The target is an RNA polymerase sigma factor.

Target sequence: MSKGHEKEKGNLNPDNTRQYDADSFNRLVLENQEKIYSLFRRMVASHDEADDLTQETFIKVYKNLSKFRRESAPFTWIYRIAVNTGINYLRRQKARQYIGLDSANLKSGDDVNHNSELTNRLLQKALKKISPKQQMVIILRSYQGLPFKEVANIMESTENAAKVNFSHALKSLKRVLENMGASYESM

Starting minibinder sequence: MSEETLEEKIAREKAEAAGIEANKTLLRAFDEFIDDPTEETLEKLKAAVDSAQEFFDSNSEFFSDGGSFSTIILLFLKSLIPILEIDVSN

Folding the sequences together gives this model.
Amino acid sequence: MSKGHEKEKGNLNPDNTRQYDADSFNRLVLENQEKIYSLFRRMVASHDEADDLTQETFIKVYKNLSKFRRESAPFTWIYRIAVNTGINYLRRQKARQYIGLDSANLKSGDDVNHNSELTNRLLQKALKKISPKQQMVIILRSYQGLPFKEVANIMESTENAAKVNFSHALKSLKRVLENMGASYESM
Amino acid sequence: MSEETLEEKIAREKAEAAGIEANKTLLRAFDEFIDDPTEETLEKLKAAVDSAQEFFDSNSEFFSDGGSFSTIILLFLKSLIPILEIDVSN
């Protein structure tokens, strides 16, 4: 590798290399933190859970920073870590049976009079009833606004598969809505 | 004991039946969009949402605010429509 051209890796002493990695990491956090937090806010009920998952994600990014420097698409790599972190959290939460407390807890909705807060709870309930892959395609495509090509890169699939999964996720959400309405009508 | 008059009972039962039909219309419009996602099917879904909103607002004394099962479908679709507009435009 040519030293001294535009980048400094070949000539850095260990202290300079660690400082460069720390500065690079801080920029990644500043550029991506809000997007990763927003992703988790769509997956979990509370701001505290989303904060914890965001921190966990960037701890994992830091621990694997050498792998990152060889990635040509750091956004995709960070999102893969975030997606896996969120799915693992949901699996652990289900194993601890915390779902009942989250569904009964309105503390994240101290301002519960707004349609947007109620709508969030209903949407989160519905998203929890479809598969994690379907849930994630909806979040990445519709809440994060990512094009299907980028969703596919994050989910390690093809663009066509991401589109099909999104259509299937919408159909699954429709069935969840129908079940909610049927329960009401049978009362 | 507060007693519901015959006229009040008829009004309540009529509103409840109309609420069920509004929800069926919402789900039908949603299904049409899923099967054929176009600006036309999205506009039909938005119109159904607007009509249901007007109905439930006008009959709020017969339906609970927030968390009501009668309005869950409306509230869910209202939150989803801005997301669906991105899909149609892209």

All structures here are computed, and every binding outcome is inferred from them rather than measured.

Problem: Is the binder with Asp31Glu and Phe76His predicted to bind worse than its parent, the starting design?

Solution: Yes, worse. In the parent, Asp31 on helix 1 forms a salt bridge with target Lys174, while Phe76 on helix 3 rests against target Leu123, Ala126, Leu173 and Leu177. The variant cannot be placed reliably. Polar histidine probably suits that greasy patch poorly, though the longer acid may also contribute.

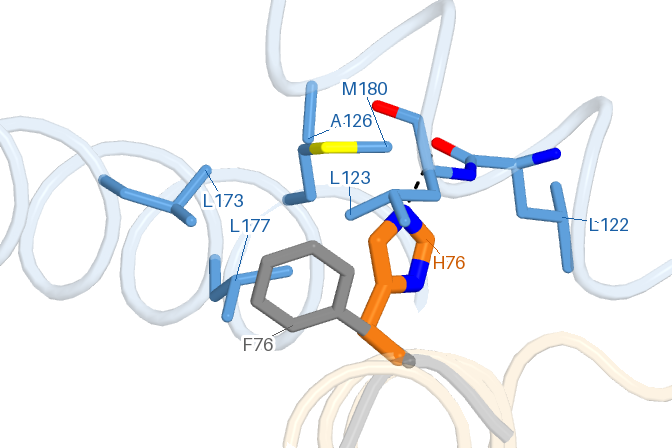
Phe76His near target Leu123, Ala126, Leu173 and Leu177, with the old side chain gray, the new one orange and target residues blue. Throughout, dashed lines are the polar contacts of just the one model drawn; the description keeps to bonds found in a majority of the models.

Problem: Would you expect Ile34Arg, Phe63Tyr and Asp87Leu to help the binder engage the target?

Solution: No, they should hinder engagement. The parent's Ile34, on helix 1, touches target Leu170, Lys171 and Lys174, and its Asp87, on helix 3, pairs with target Arg141. Binder loop residue Phe63 has no stable partner. No dependable complex emerges, perhaps because arginine brings positive charge near the lysines while leucine cannot form the salt bridge.

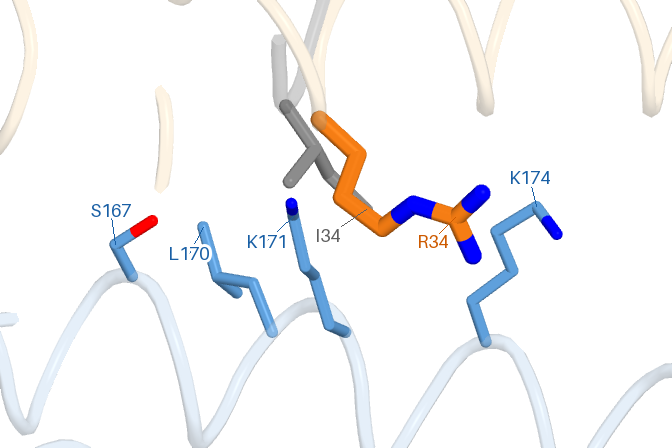
Ile34Arg, overlaid on the parent's pose, near target Leu170, Lys171 and Lys174.

Problem: Are Ile20Phe, Ile34Val and Leu75His predicted to weaken or strengthen the binder's grip?

Solution: They weaken the predicted grip, and the variant's placement is uncertain. The parent's Ile20, on helix 1, only grazes target Glu185, but its Leu75, on helix 3, lies against target Leu118 and Leu122. A polar group there, or a shorter side chain at binder position 34, could cost hydrophobic packing.

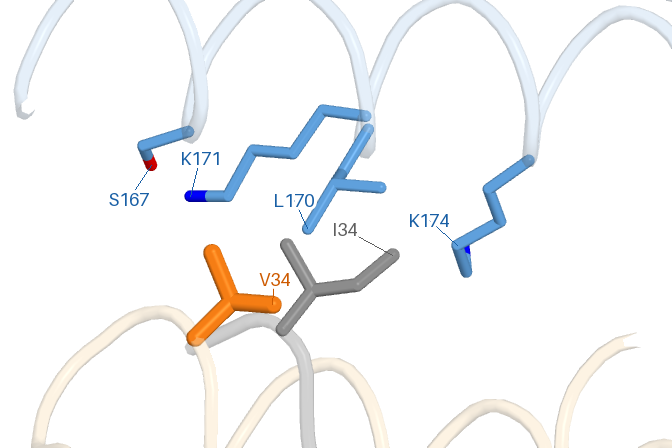
Ile34Val beside target Ser167, Leu170, Lys171 and Lys174.

Problem: Are Asp31Asn, Leu80Asn and Asp87Leu likely to make the binder stickier?

Solution: No, it is predicted to be less sticky, with no clear docking arrangement. The acids that pair with target Lys174 and Arg141 both become neutral, a plausible cause. Binder Leu80, on helix 3, has no consistent target contact in this parent, though asparagine might unsettle the helix.

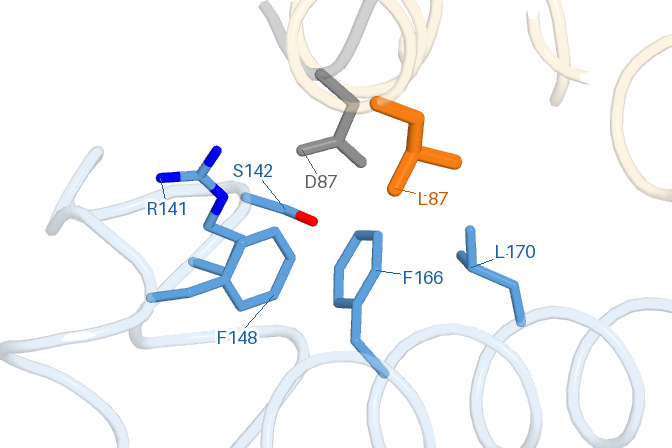
Asp87Leu near target Arg141 and Phe166.

Problem: True or false: Ser70Gly with Leu80Tyr would boost predicted affinity.

Solution: False; predicted affinity goes down, and the variant finds no convincing position. Neither of these helix 3 residues steadily touches the target in the parent, so the contacts do not explain this round.

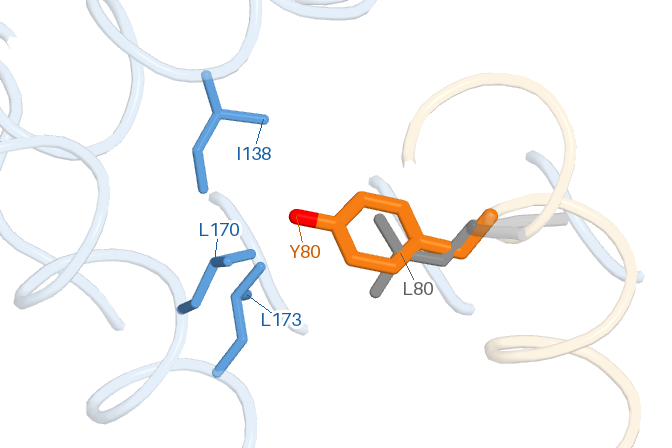
Leu80Tyr, overlaid on the parent's pose, near target Ile138, Leu170 and Leu173.

Problem: Do Phe76Ile and Asn90Gln make this a weaker binder in the predictions?

Solution: Not weaker; far stronger as modelled, and this variant becomes the parent. Binder Phe76 spans target Leu123, Ala126, Leu173 and Leu177, whereas Ile76 keeps only Leu177. At the binder's tail, Gln90 gives up a faint contact with target Arg141. Added contacts at these positions therefore cannot explain the gain. A more compact hydrophobic residue may let helix 3 seat better, but neither substitution is tested alone.

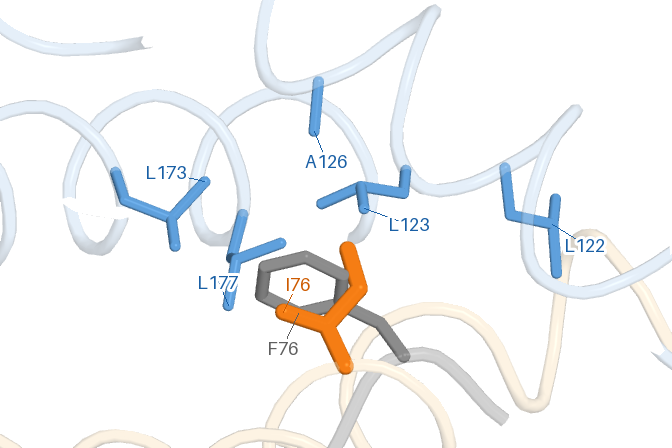
Phe76Ile among target Leu122, Leu123, Ala126, Leu173 and Leu177.

Problem: Is the variant with Phe63Glu, Ser70Thr and Ile73Ala predicted to bind worse than the parent?

Solution: Yes, worse. Binder Ile73, on helix 3, sits against target Leu177, which alanine scarcely reaches. Binder positions 63 and 70 lack stable target contacts before and after. Lost hydrophobic packing is the likeliest reason, despite a new contact between binder Phe69 and target Gly181.

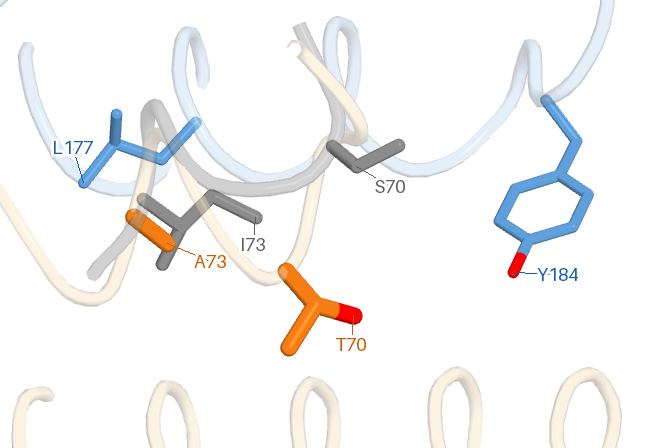
Ile73Ala and Ser70Thr with target Leu177 and Tyr184.

Problem: Would you expect Asp31Trp and Ile73Tyr to help engagement?

Solution: No, they should hinder it greatly. Tryptophan cannot keep the salt bridge to target Lys174, and tyrosine may be too bulky where isoleucine meets target Leu177. Without a trustworthy model of the complex, both explanations remain inferences.

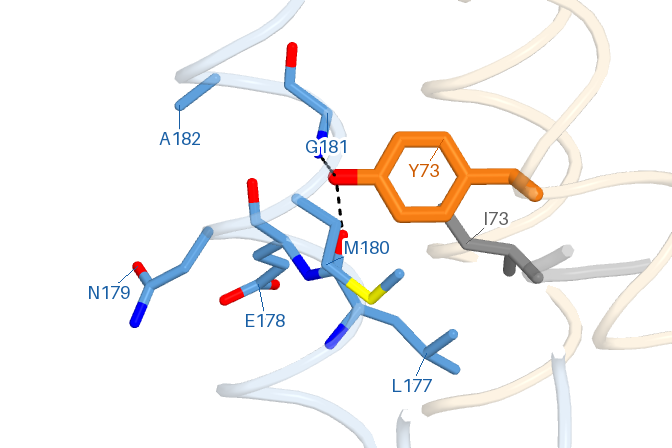
Ile73Tyr near target Leu177, Met180 and Gly181.

Problem: Do Leu27Ala, Asp31Tyr and Ser68Trp weaken or strengthen the modelled grip?

Solution: They weaken the modelled grip sharply, leaving the binding mode unresolved. The parent's Leu27, on helix 1, contacts target Leu177 and Glu178, and its loop residue Ser68 contacts target Leu122. Alanine may leave a gap and tryptophan may crowd the loop, while tyrosine removes the charge facing target Lys174.

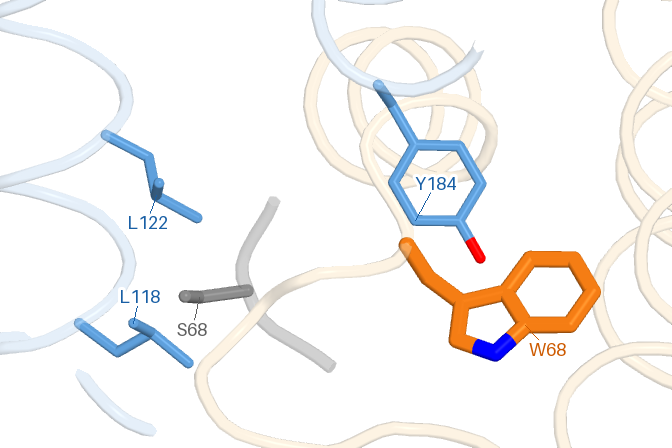
Ser68Trp, overlaid on the parent's pose, near target Leu118, Leu122 and Tyr184.

Problem: Are Phe30Gln and Asp31Gly likely to make the binder stickier?

Solution: No, it is predicted to be far less sticky and cannot be docked with confidence. The parent's Phe30, on helix 1, lies against target Leu170 and Lys174. Lysine offers both a hydrocarbon stem and a charged tip, so losing the ring and the neighbouring acid plausibly removes a partner for each.

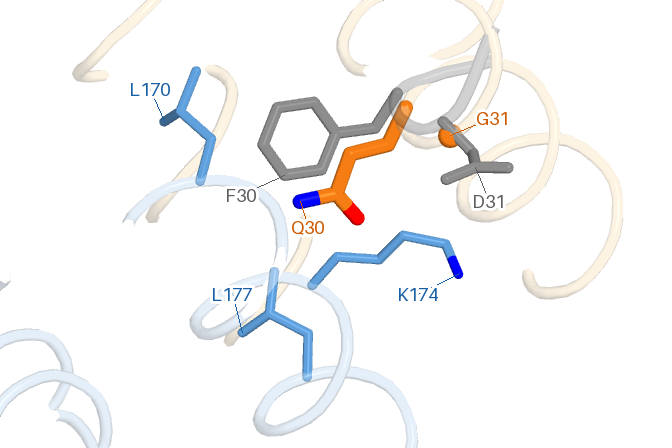
Phe30Gln and Asp31Gly, overlaid on the parent's pose, with target Leu170, Lys174 and Leu177.

Problem: True or false: Ile34Val with Ser68Lys would raise predicted affinity.

Solution: False; predicted affinity falls. Binder Val34 still meets target Leu170 and Lys171, but Lys68 loses serine's contact with target Leu122. Binder Ile76 and Ser79 gain contacts with target Met180 and Leu123, respectively. The lost loop contact or valine's smaller surface may outweigh these gains.

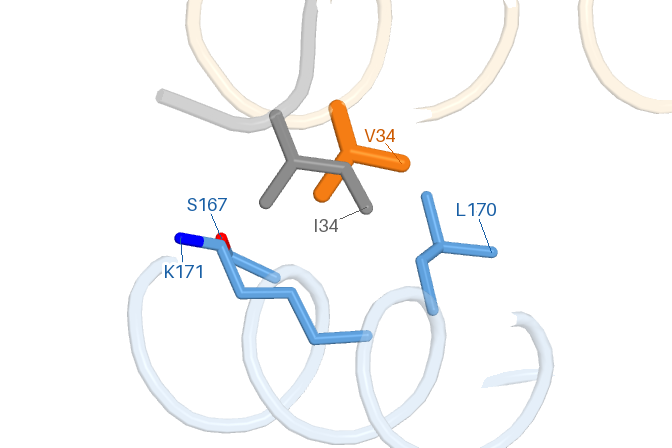
Ile34Val with target Ser167, Leu170 and Lys171.

Problem: Would Leu27Val and Phe69Trp make this a weaker binder?

Solution: Yes, a far weaker one is predicted, with no reliable placement. Valine is shorter and less suited to helices than leucine, and may fail to reach target Leu177 and Glu178. Binder Phe69, at the start of helix 3, has no lasting target contact in this parent, so tryptophan's part is unclear.

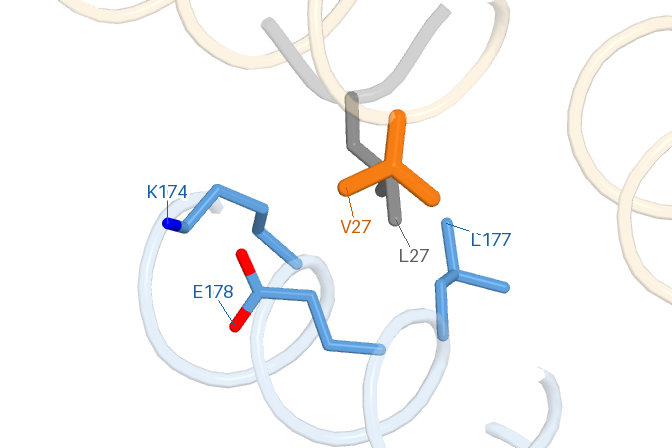
Leu27Val near target Lys174, Leu177 and Glu178.

Problem: Is the variant with Phe63Gln and Phe69Pro predicted to bind worse than the parent?

Solution: No, it is predicted to bind better, and it becomes the parent. Binder Pro69 meets target Tyr184, a contact the parent's phenylalanine lacks, while position 63 remains unengaged. Binder Ile34, Ile76 and Ser79 also pick up target Ser167, Met180 and Leu123, respectively. Proline is often comfortable at the start of a helix and may adjust its seating, though Gln63 could contribute indirectly.

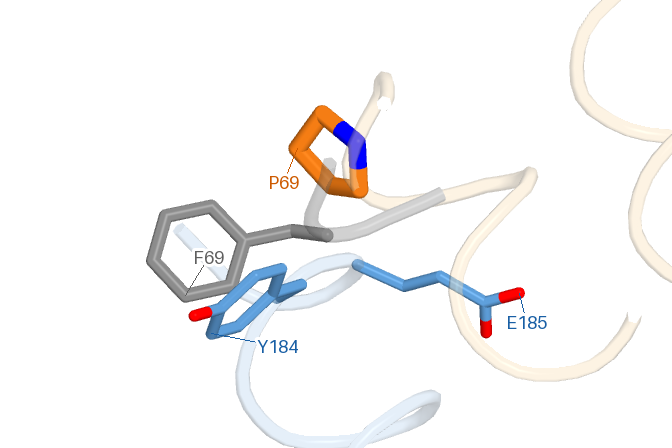
Phe69Pro, with the old binder overlaid on the new pose, near target Tyr184 and Glu185.

Problem: Would you expect Ile76Met and Leu80Val to help the binder engage?

Solution: No, they should hinder it severely. In this parent, Ile76 nestles among target Leu122, Leu123, Leu177 and Met180, and Leu80 touches target Leu123 and Leu173. The variant has no well-defined bound position. Both replacements are hydrophobic, which suggests that shape matters here as well as greasiness.

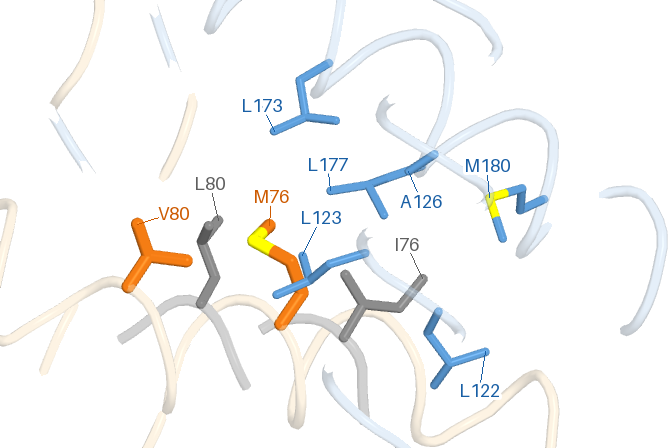
Ile76Met and Leu80Val among target Leu122, Leu123, Leu173, Leu177 and Met180.

Problem: Do Glu16Asp, Glu61Lys and Ile83Leu weaken or strengthen the predicted grip?

Solution: They strengthen the predicted grip, and all are carried into the new parent. Binder Leu83, on helix 3, keeps isoleucine's contacts with target Ser142 and Tyr143, and nearby binder Ile86 gains one with target Arg141. Binder positions 16, on helix 1, and 61, in a loop, remain without stable partners. Leucine may improve the local fit, but its effect is not isolated.

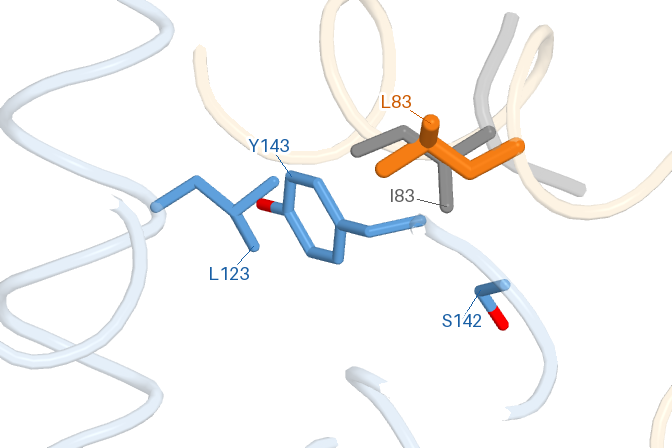
Ile83Leu beside target Leu123, Ser142 and Tyr143.

Problem: Are Leu27Met, Leu75Tyr and Ile86Val likely to make the binder stickier?

Solution: No, it is expected to be less sticky. Binder Met27 keeps target Lys174 and Glu178 and adds Leu177. However, binder Tyr75 retains target Leu122 but loses Thr119, and binder Val86 only brushes target Arg141 and Gly145, where isoleucine packs. The hydrogen bond from binder Ser79 to target Asn120 also disappears. Losses along helix 3 seem to outweigh gains on helix 1.

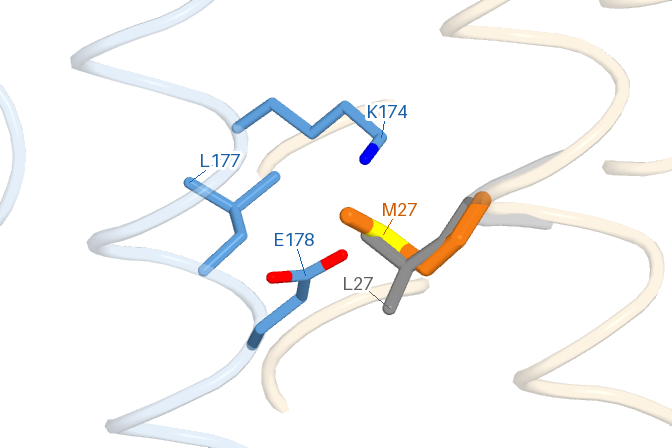
Leu27Met with target Lys174, Leu177 and Glu178.

Problem: True or false: Ile72Tyr with Ile76Ala would boost predicted affinity.

Solution: False; predicted affinity stays about level, and the parent is kept. On helix 3, binder position 72 trades target Met180 for Leu122. Binder Ala76 keeps target Leu123 and Leu177 but loses Leu122 and Met180, while binder Phe30 and Leu77 lose target Leu177. The larger tyrosine may compensate for the smaller alanine.

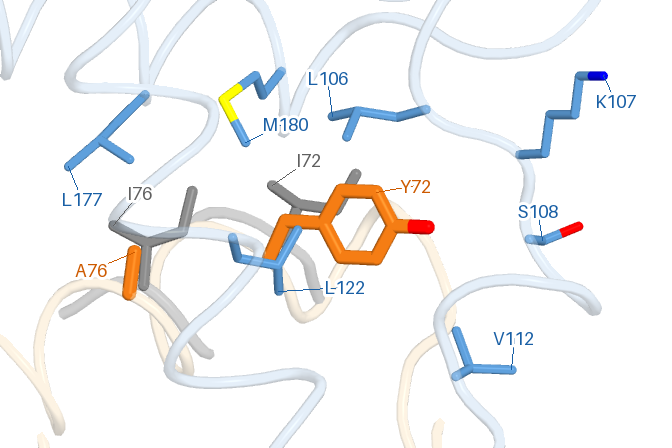
Ile76Ala and Ile72Tyr near target Leu122, Leu177 and Met180.

The best design overall carries Glu16Asp, Glu61Lys, Phe63Gln, Phe69Pro, Phe76Ile, Ile83Leu and Asn90Gln. It has a confidently modelled interface and is predicted to bind far better than the starting design.

Final sequence: MSEETLEEKIAREKADAAGIEANKTLLRAFDEFIDDPTEETLEKLKAAVDSAQEFFDSNSKFQSDGGSPSTIILLILKSLIPLLEIDVSQ

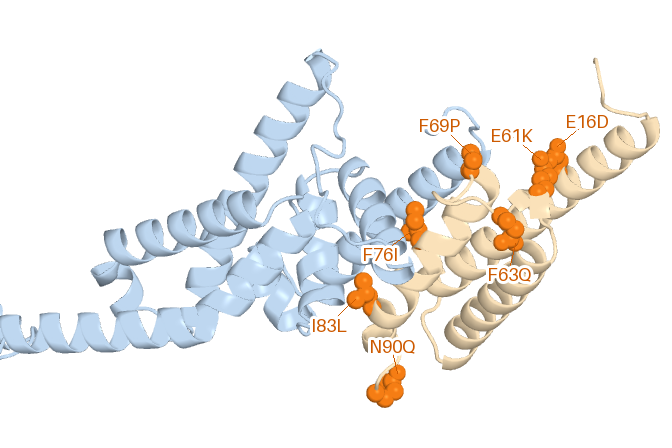
The final complex, with the target pale blue, the binder pale orange and side chains that differ from the start as orange spheres.

For this target, the predictions favor a closely fitted hydrophobic face flanked by acids. On binder helix 1, they favor Leu27, Phe30 and Ile34 along the target stretch from Ser167 to Glu178, with Asp31 and Asp35 facing its Lys171 and Lys174. On helix 3, they favor a compact nonpolar residue such as Ile76, supported by Ile73, Leu75 and Leu80, against the target patch around Leu122, Leu123, Leu177 and Met180. Binder Ser79 adds a hydrogen bond to target Asn120. At one end of that helix, Pro69 meets target Tyr184. At the other, Leu83 and Ile86 cover the target around Arg141 to Gly145, and binder Asp87 pairs with target Arg141.

The predictions disfavor variants that replace binder Asp31 or Asp87, put polar groups on the hydrophobic face, add bulk at position 68, or shorten the side chains at 27, 34, 73, 80 or 86. Because every round combines substitutions, these preferences are firmer as a pattern than for any single residue.